Researcher: A tryptophan on a target loop, flanked by an aspartate and a tyrosine, is the most distinctive residue of this site. The target is a gamma-glutamylcyclotransferase family protein from Aestuariivivens sediminis, and the design is an 89-residue helical minibinder.

Target sequence: MHSTNYLFVYGTLLSDVNNAMSKFLETHSEYVGKGYFPGKLYMVDWYPGAIAIKQGKNKVFGRIYRMSNAQKVLEVLDGYEGIDEGLYKRHIMEVFLESKTVYNCWVYLYNQPITDLEQIQSGDFLNP

Starting binder: SEERERRRRAALAEYRRAVAELRAQSRRELAEVGDREAARAIFRRYLRAGLEEYDRFGDYLDDFEKAKFFVSIFSDYREAIERDFPRSQ

Co-folded model of the target and the binder:
């Protein structure tokens, strides 16, 4: 999979954190639903970072959006997520809804060491 | 119209010049900041200043320009925090 219009967000882009970027995303995308992927969520500083896992039961919970112009939206979000600095990296991943529907979504995965970071055990940034 | 498009291009150029100067000023202040709270205050102040510039030209601009400026000063602020005041855990 080389591209998708779907985006999965699990951190500061969630609308409940009420920042300029969450408002930007809301303007340029349509909310699809809640979902998750197999992964672990960490508190990096005041913001979270997730990694994907192949084994275990941990899930990272978040929301799926369909972007109206993925190229332009991702250009802005790549800057926000520090892609050029290597803070996060962007991957297409399968994201699961409770209905068992699967979406292929862009996900920003944390791209720095996690050894000293505290895990958010719930996997849910808004309900830690 | 061609005249409205000309005005749009002029407004965009002036906006970008103004917010580039704001970003440069923000980076200079962040280089001398003494703690996380001071850095946050700098970020908030320059965000407000950039929104004021955006409002001067808002009829000719879209919110991608506003978002790009936000990203620029947020990234500078985050970098300063992580470089100079890393959280230990």
């Amino acid at each position: 999979m080389h591209s998708t219009n779907y985006l999965f967000v699990y951190g500061t882009l969630l609308s409940d954190v009420n920042n300029a970027m969450s408002k930007f995303l809301e303007t340029h995308s349509e909310y699809v639903g809640k979902g998750y992927f197999p992964g672990k969520l960490y508190m990096v500083d005041w913001y979270p970072g997730a990694i994907a896992i192949k084994q275990g039961k941990n899930k990272v919970f978040g929301r799926i959006y369909r972007m109206s112009n993925a190229q332009k939206v991702l250009e802005v979000l790549d800057g926000y997520e520090g892609i050029d600095e290597g803070l996060y990296k962007r991957h297409i991943m399968e994201v699961f809804l409770e209905s068992k529907t699967v979406y292929n979504c862009w996900v920003y995965l944390y791209n720095q060491p996690i050894t000293d970071l505290e895990q958010i055990q719930s996997g849910d940034f808004l309900n830690p | 119209s061609e005249e409205r498009e000309r005005r749009r291009r002029a407004a965009l150029a002036e906006y970008r010049r103004a917010v580039a100067e704001l970003r440069a000023q923000s980076r200079r202040e962040l280089a001398e900041v003494g703690d996380r709270e001071a850095a946050r205050a700098i970020f908030r102040r320059y965000l407000r200043a950039g929104l004021e510039e955006y409002d001067r030209f808002g009829d000719y601009l879209d919110d991608f320009e506003k978002a790009k400026f936000f990203v620029s000063i947020f990234s500078d602020y985050r970098e300063a925090i992580e470089r100079d005041f890393p959280r230990s855990q």

Modeller: All the structures and outcomes here are predictions, with no binding measurements behind them. Each mutant is compared with the reference, the best design up to that point.

Researcher: What does R36E/D63Q do to the binder?

Modeller: It is computed to be strongly unfavorable. Binder R36, in helix 2, forms a salt bridge with target D45, while binder D63, in helix 3, hydrogen-bonds to target H28. Glutamate would set like charges together at D45, a plausible cost, but the mutant has no reliable pose and neither edit is isolated.

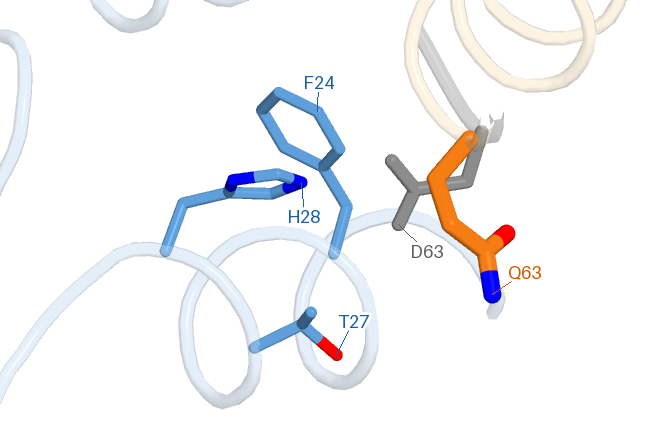
D63Q overlaid on the reference pose, with the old side chain gray, the new one orange and target F24, T27 and H28 blue. The close-ups each come from a single predicted structure, whose polar contacts are dashed; the discussion ignores those that don't recur across predictions.

Researcher: And F64L/R78E, both in helix 3?

Modeller: This pair is computed to be very unfavorable too. Binder F64 rests against target F24, H28 and K72; binder R78 touches target L87 and hydrogen-bonds to the Y80 backbone. Leucine lacks the broad ring, and glutamate cannot replace arginine as a donor. Either could explain why the mutant cannot be placed with confidence.

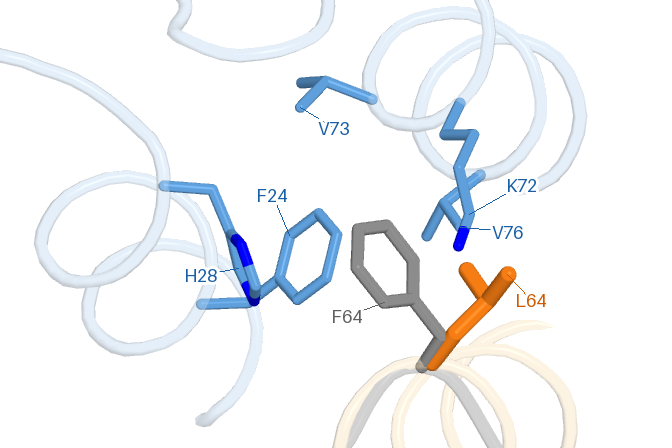
F64L overlaid on the reference pose, near target F24, H28 and K72.

Researcher: How does D63E/R87Q fare?

Modeller: The computed effect is highly unfavorable, and the binding mode becomes uncertain. Binder R87, on a loop, hydrogen-bonds to the backbone of target V44 and D45 and pairs with D45's charge. Glutamine forfeits that salt bridge, while the longer glutamate at binder position 63 may fit target H28 poorly.

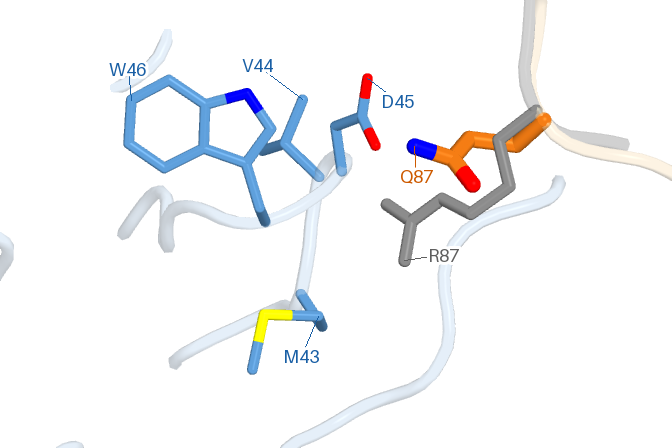
R87Q overlaid on the reference pose, beside target V44, D45 and W46.

Researcher: What about R78A/R87N?

Modeller: It is computed to be unfavorable by a wide margin. Both binder arginines reach target backbone, R78 at Y80 and R87 at V44 and D45. Alanine has no side-chain donor and asparagine is much shorter, so those links probably fail, though there is no dependable pose to inspect.

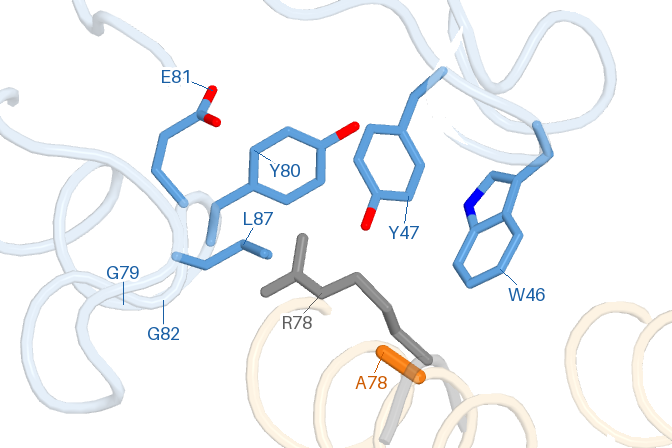
R78A with target W46, Y47, Y80 and L87.

Researcher: What comes of F64E/V71N?

Modeller: Again the result is computed to be strongly unfavorable, so the starting design remains the reference. Binder F64 covers the target's F24 patch, and binder V71 sits against target M21, G79 and Y80. No convincing pose emerges, perhaps because polar side chains are costly to bury against these largely nonpolar surfaces.

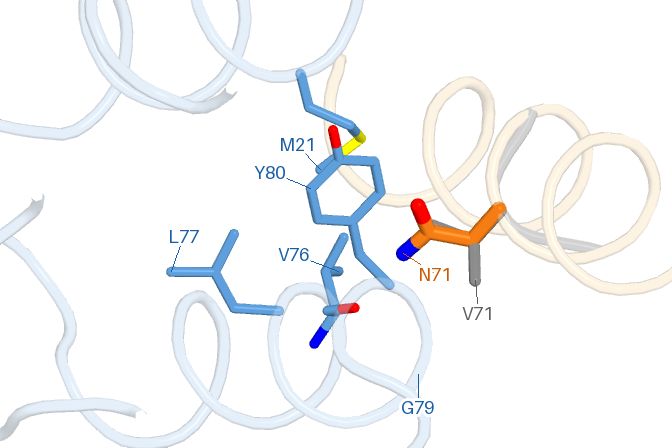
V71N overlaid on the reference pose, near target M21, G79 and Y80.

Researcher: How about R44K/E82R?

Modeller: That is computed to be favorable, and both edits enter the reference. Binder E82, in helix 3, hydrogen-bonds to target Y47 but lies near the negative D45. Arginine instead forms a salt bridge with target E85. Better charge matching is the likely reason, since binder position 44 has no steady contact either way, but the edits are not separated. Binder R40 and Y77 also gain contact with target W46, while binder V71 leaves target M21.

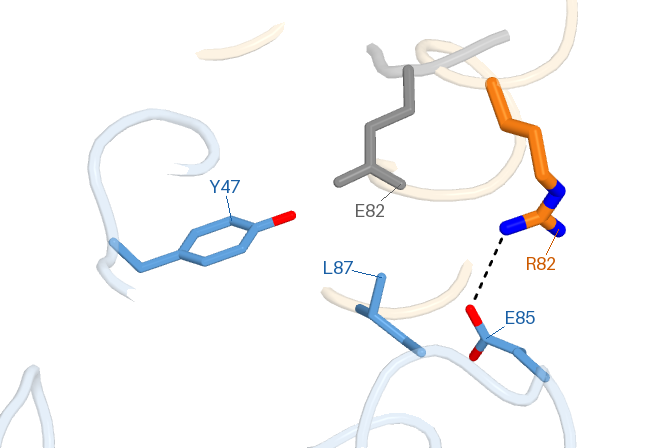
E82R with target Y47, E85 and L87.

Researcher: From there, what does R36M/R82K do?

Modeller: It is computed to be unfavorable. Binder M36 only grazes target D45, where arginine makes a salt bridge. Binder K82 keeps its charge but loses the bridge to target E85, suggesting that arginine's reach or shape matters. Either loss could contribute.

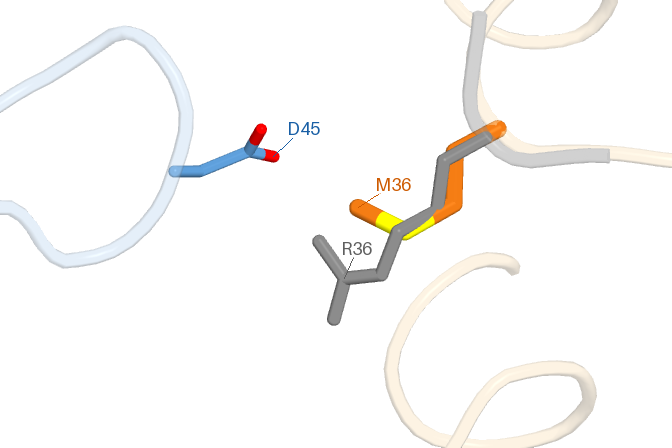
R36M beside target D45.

Researcher: And F74H/Y77F, in helix 3?

Modeller: Together they are computed to be favorable and are carried forward. Binder F74 contacts target W46, Y47 and Y80, whereas histidine keeps only Y80. Binder F77 still lies against target W46 but lacks tyrosine's hydrogen bonds to D45 and W46. Meanwhile binder R78 settles against target W46 and Y47, binder V71 regains target M21, and binder R82 loses its salt bridge. The smaller side chains may allow better packing around the tryptophan, though neither edit can be credited alone.

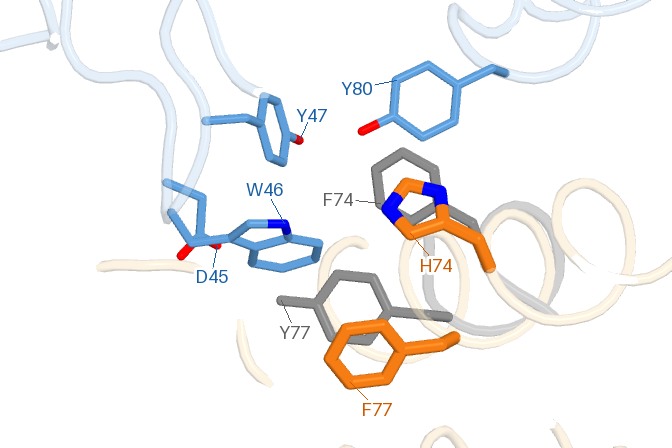
F74H/Y77F with target D45, W46, Y47 and Y80.

Researcher: What happens with Q25R/D55L, in helices 1 and 2?

Modeller: A large unfavorable change is computed. Neither position steadily touches the target before or after, so direct contacts do not explain it. The interface does shift: binder L51 meets target N18 and N19, while binder F64, F70 and F77 lose target V76, Y80 and W46, respectively.

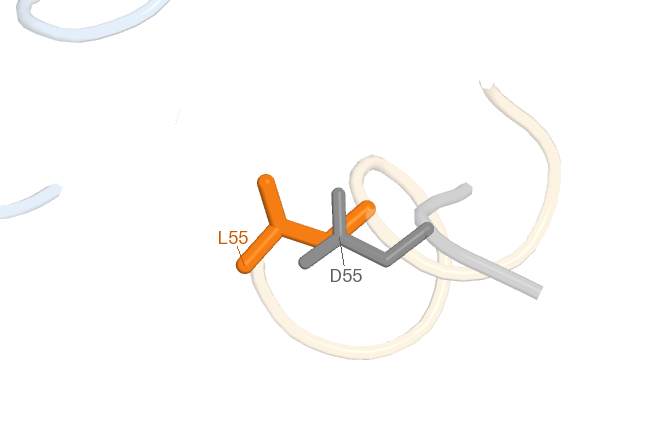
D55L with the reference binder overlaid on the new pose and no target residue close enough to draw.

Researcher: What about R40M/D84Y?

Modeller: This mutant is computed to be unfavorable. Binder positions 40, in helix 2, and 84, in helix 3, lack persistent target contacts in both designs, and binder R87 even gains a salt bridge with target D45. The contacts leave the result unexplained.

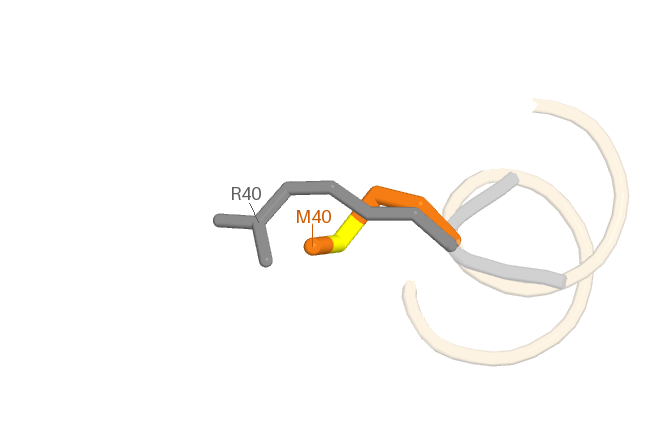
R40M, with no target residue near enough to show.

Researcher: And R40M/K68H?

Modeller: That combination is also computed to be unfavorable. Both positions go from no steady contact to packing, binder M40 against target W46 and binder H68 against target E75 and V76. However, binder F64, F70 and F77 lose the same contacts as with Q25R/D55L. The new packing may come at the expense of a better fit along helix 3.

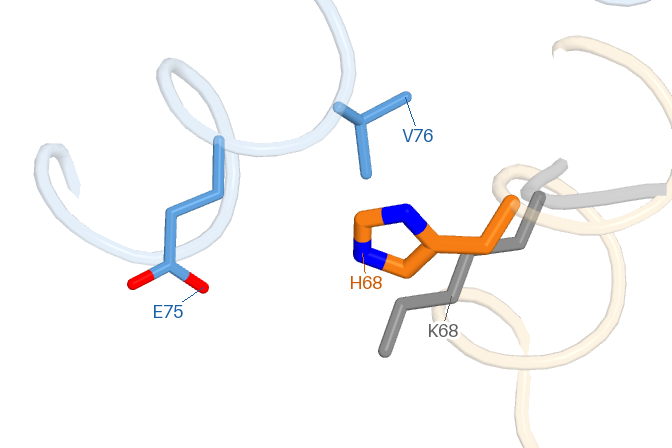
K68H with target E75 and V76.

Researcher: How does D63S/F64L compare?

Modeller: It is computed to be far less favorable, with no trustworthy pose. In the reference, binder D63 holds target H28, and binder F64 spans target F24, H28, K72 and V76. Both mutants containing F64L fare badly, suggesting that hydrophobicity alone cannot replace the ring, although each carries another edit.

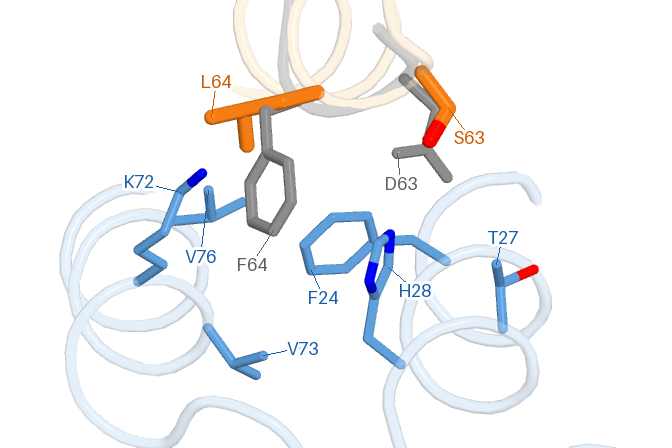
D63S/F64L overlaid on the reference pose, near target F24, H28, K72 and V76.

Researcher: What does R23L/L51S give?

Modeller: The computed outcome is strongly unfavorable. Binder position 23, in helix 1, makes no lasting contact either way. Binder L51, in helix 2, has none either, and serine merely brushes target N19 and A20. Binder F64 slides from target V76 to V73. These changes hardly explain so large an effect; losing leucine might disturb the binder's own packing.

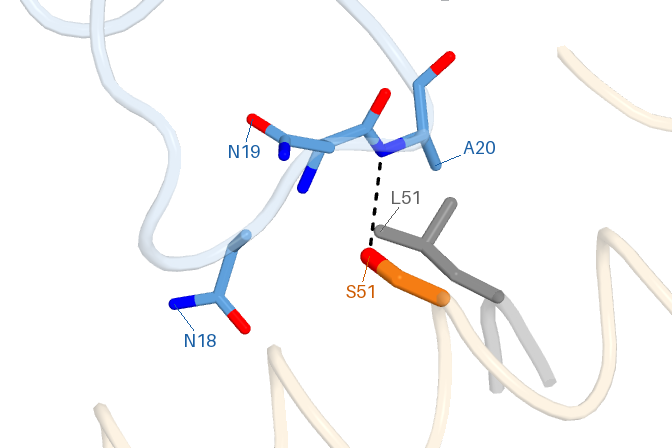
L51S near target N18, N19 and A20, with the reference binder overlaid on the new pose.

Researcher: And L51S/D55L?

Modeller: It too is computed to be very unfavorable. Both positions acquire contacts: binder S51 touches target N19 and A20 and hydrogen-bonds to the A20 backbone, and binder L55 meets target K23. Yet binder F64, F70 and F77 again lose target V76, Y80 and W46. Engaging helix 2 here may draw helix 3 out of position.

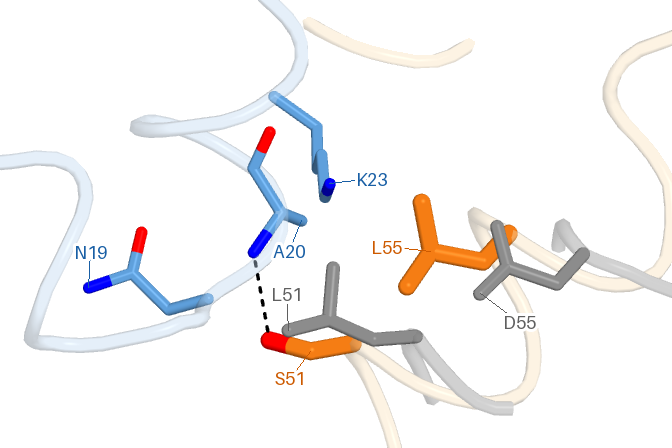
L51S/D55L near target N19, A20 and K23, with the reference binder overlaid on the new pose.

Researcher: What is the effect of R40M/D63S?

Modeller: The pair is computed to be unfavorable. Binder S63 keeps the hydrogen bond to target H28 but loses aspartate's packing there. Binder M40 gains target W46, and the same phenylalanine contacts disappear. Every mutant containing R40M falls behind, so serine cannot be singled out.

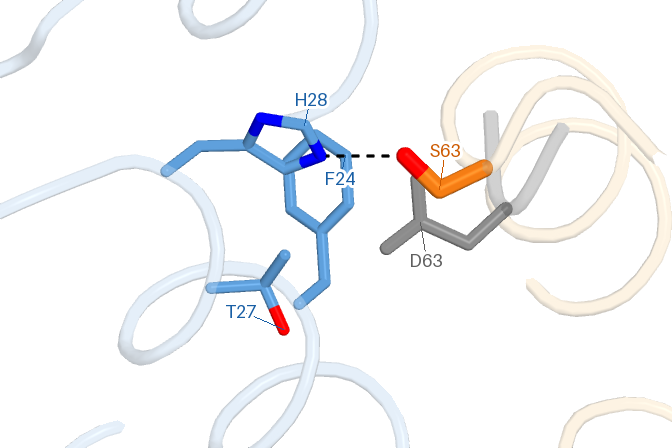
D63S with target F24, T27 and H28.

Researcher: How about F64Q/R87H?

Modeller: It is computed to be heavily unfavorable, leaving the binder's placement unresolved. Glutamine removes the ring that lies against target F24, H28, K72 and V76. Histidine, shorter than arginine and mostly neutral, probably cannot preserve binder R87's hydrogen bond to the target D45 backbone.

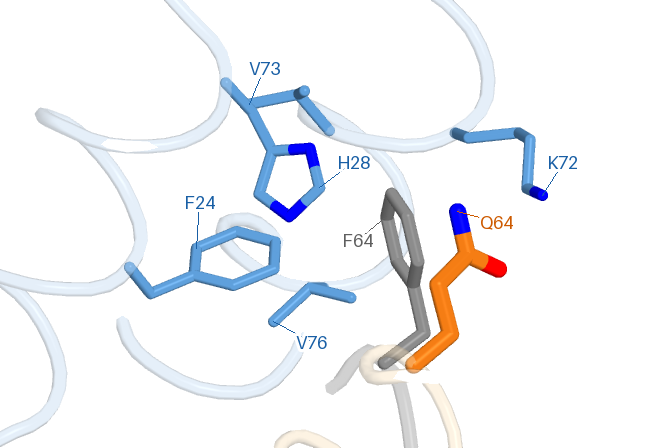
F64Q overlaid on the reference pose, near target F24, H28, K72 and V76.

Researcher: Which design is best overall?

Modeller: The one carrying R44K/F74H/Y77F/E82R. It is computed to be far more favorable than the start, with a confidently predicted interface.

Final binder: SEERERRRRAALAEYRRAVAELRAQSRRELAEVGDREAARAIFKRYLRAGLEEYDRFGDYLDDFEKAKFFVSIHSDFREAIRRDFPRSQ

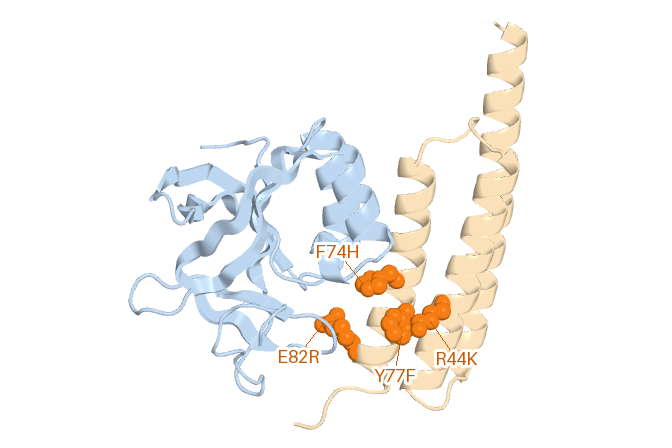
The final complex, with the target pale blue, the binder pale orange and the R44K/F74H/Y77F/E82R side chains as orange spheres.

Researcher: What does this target want from a binder?

Modeller: The predictions favor a largely nonpolar face on helix 3. That means an aromatic ring at binder position 64 and a small A67 against target F24, binder F70 and V71 against target M21 and Y80, and binder F77 and I81 against target W46. Binder H74, on target Y80, is favored in combination with F77.

Around that face, they favor arginine at binder positions 36 and 87 for target D45, arginine at binder 78 for the target Y80 backbone and nearby rings, and aspartate at binder 63 for target H28. Arginine appears preferable to glutamate at binder 82, though its salt bridge does not persist.

They disfavor acids facing target D45, polar replacements at binder 64 and 71, shortened interface arginines, and added helix 2 contacts that cost helix 3 its packing. Because the edits all come in pairs, each single-position preference remains an inference.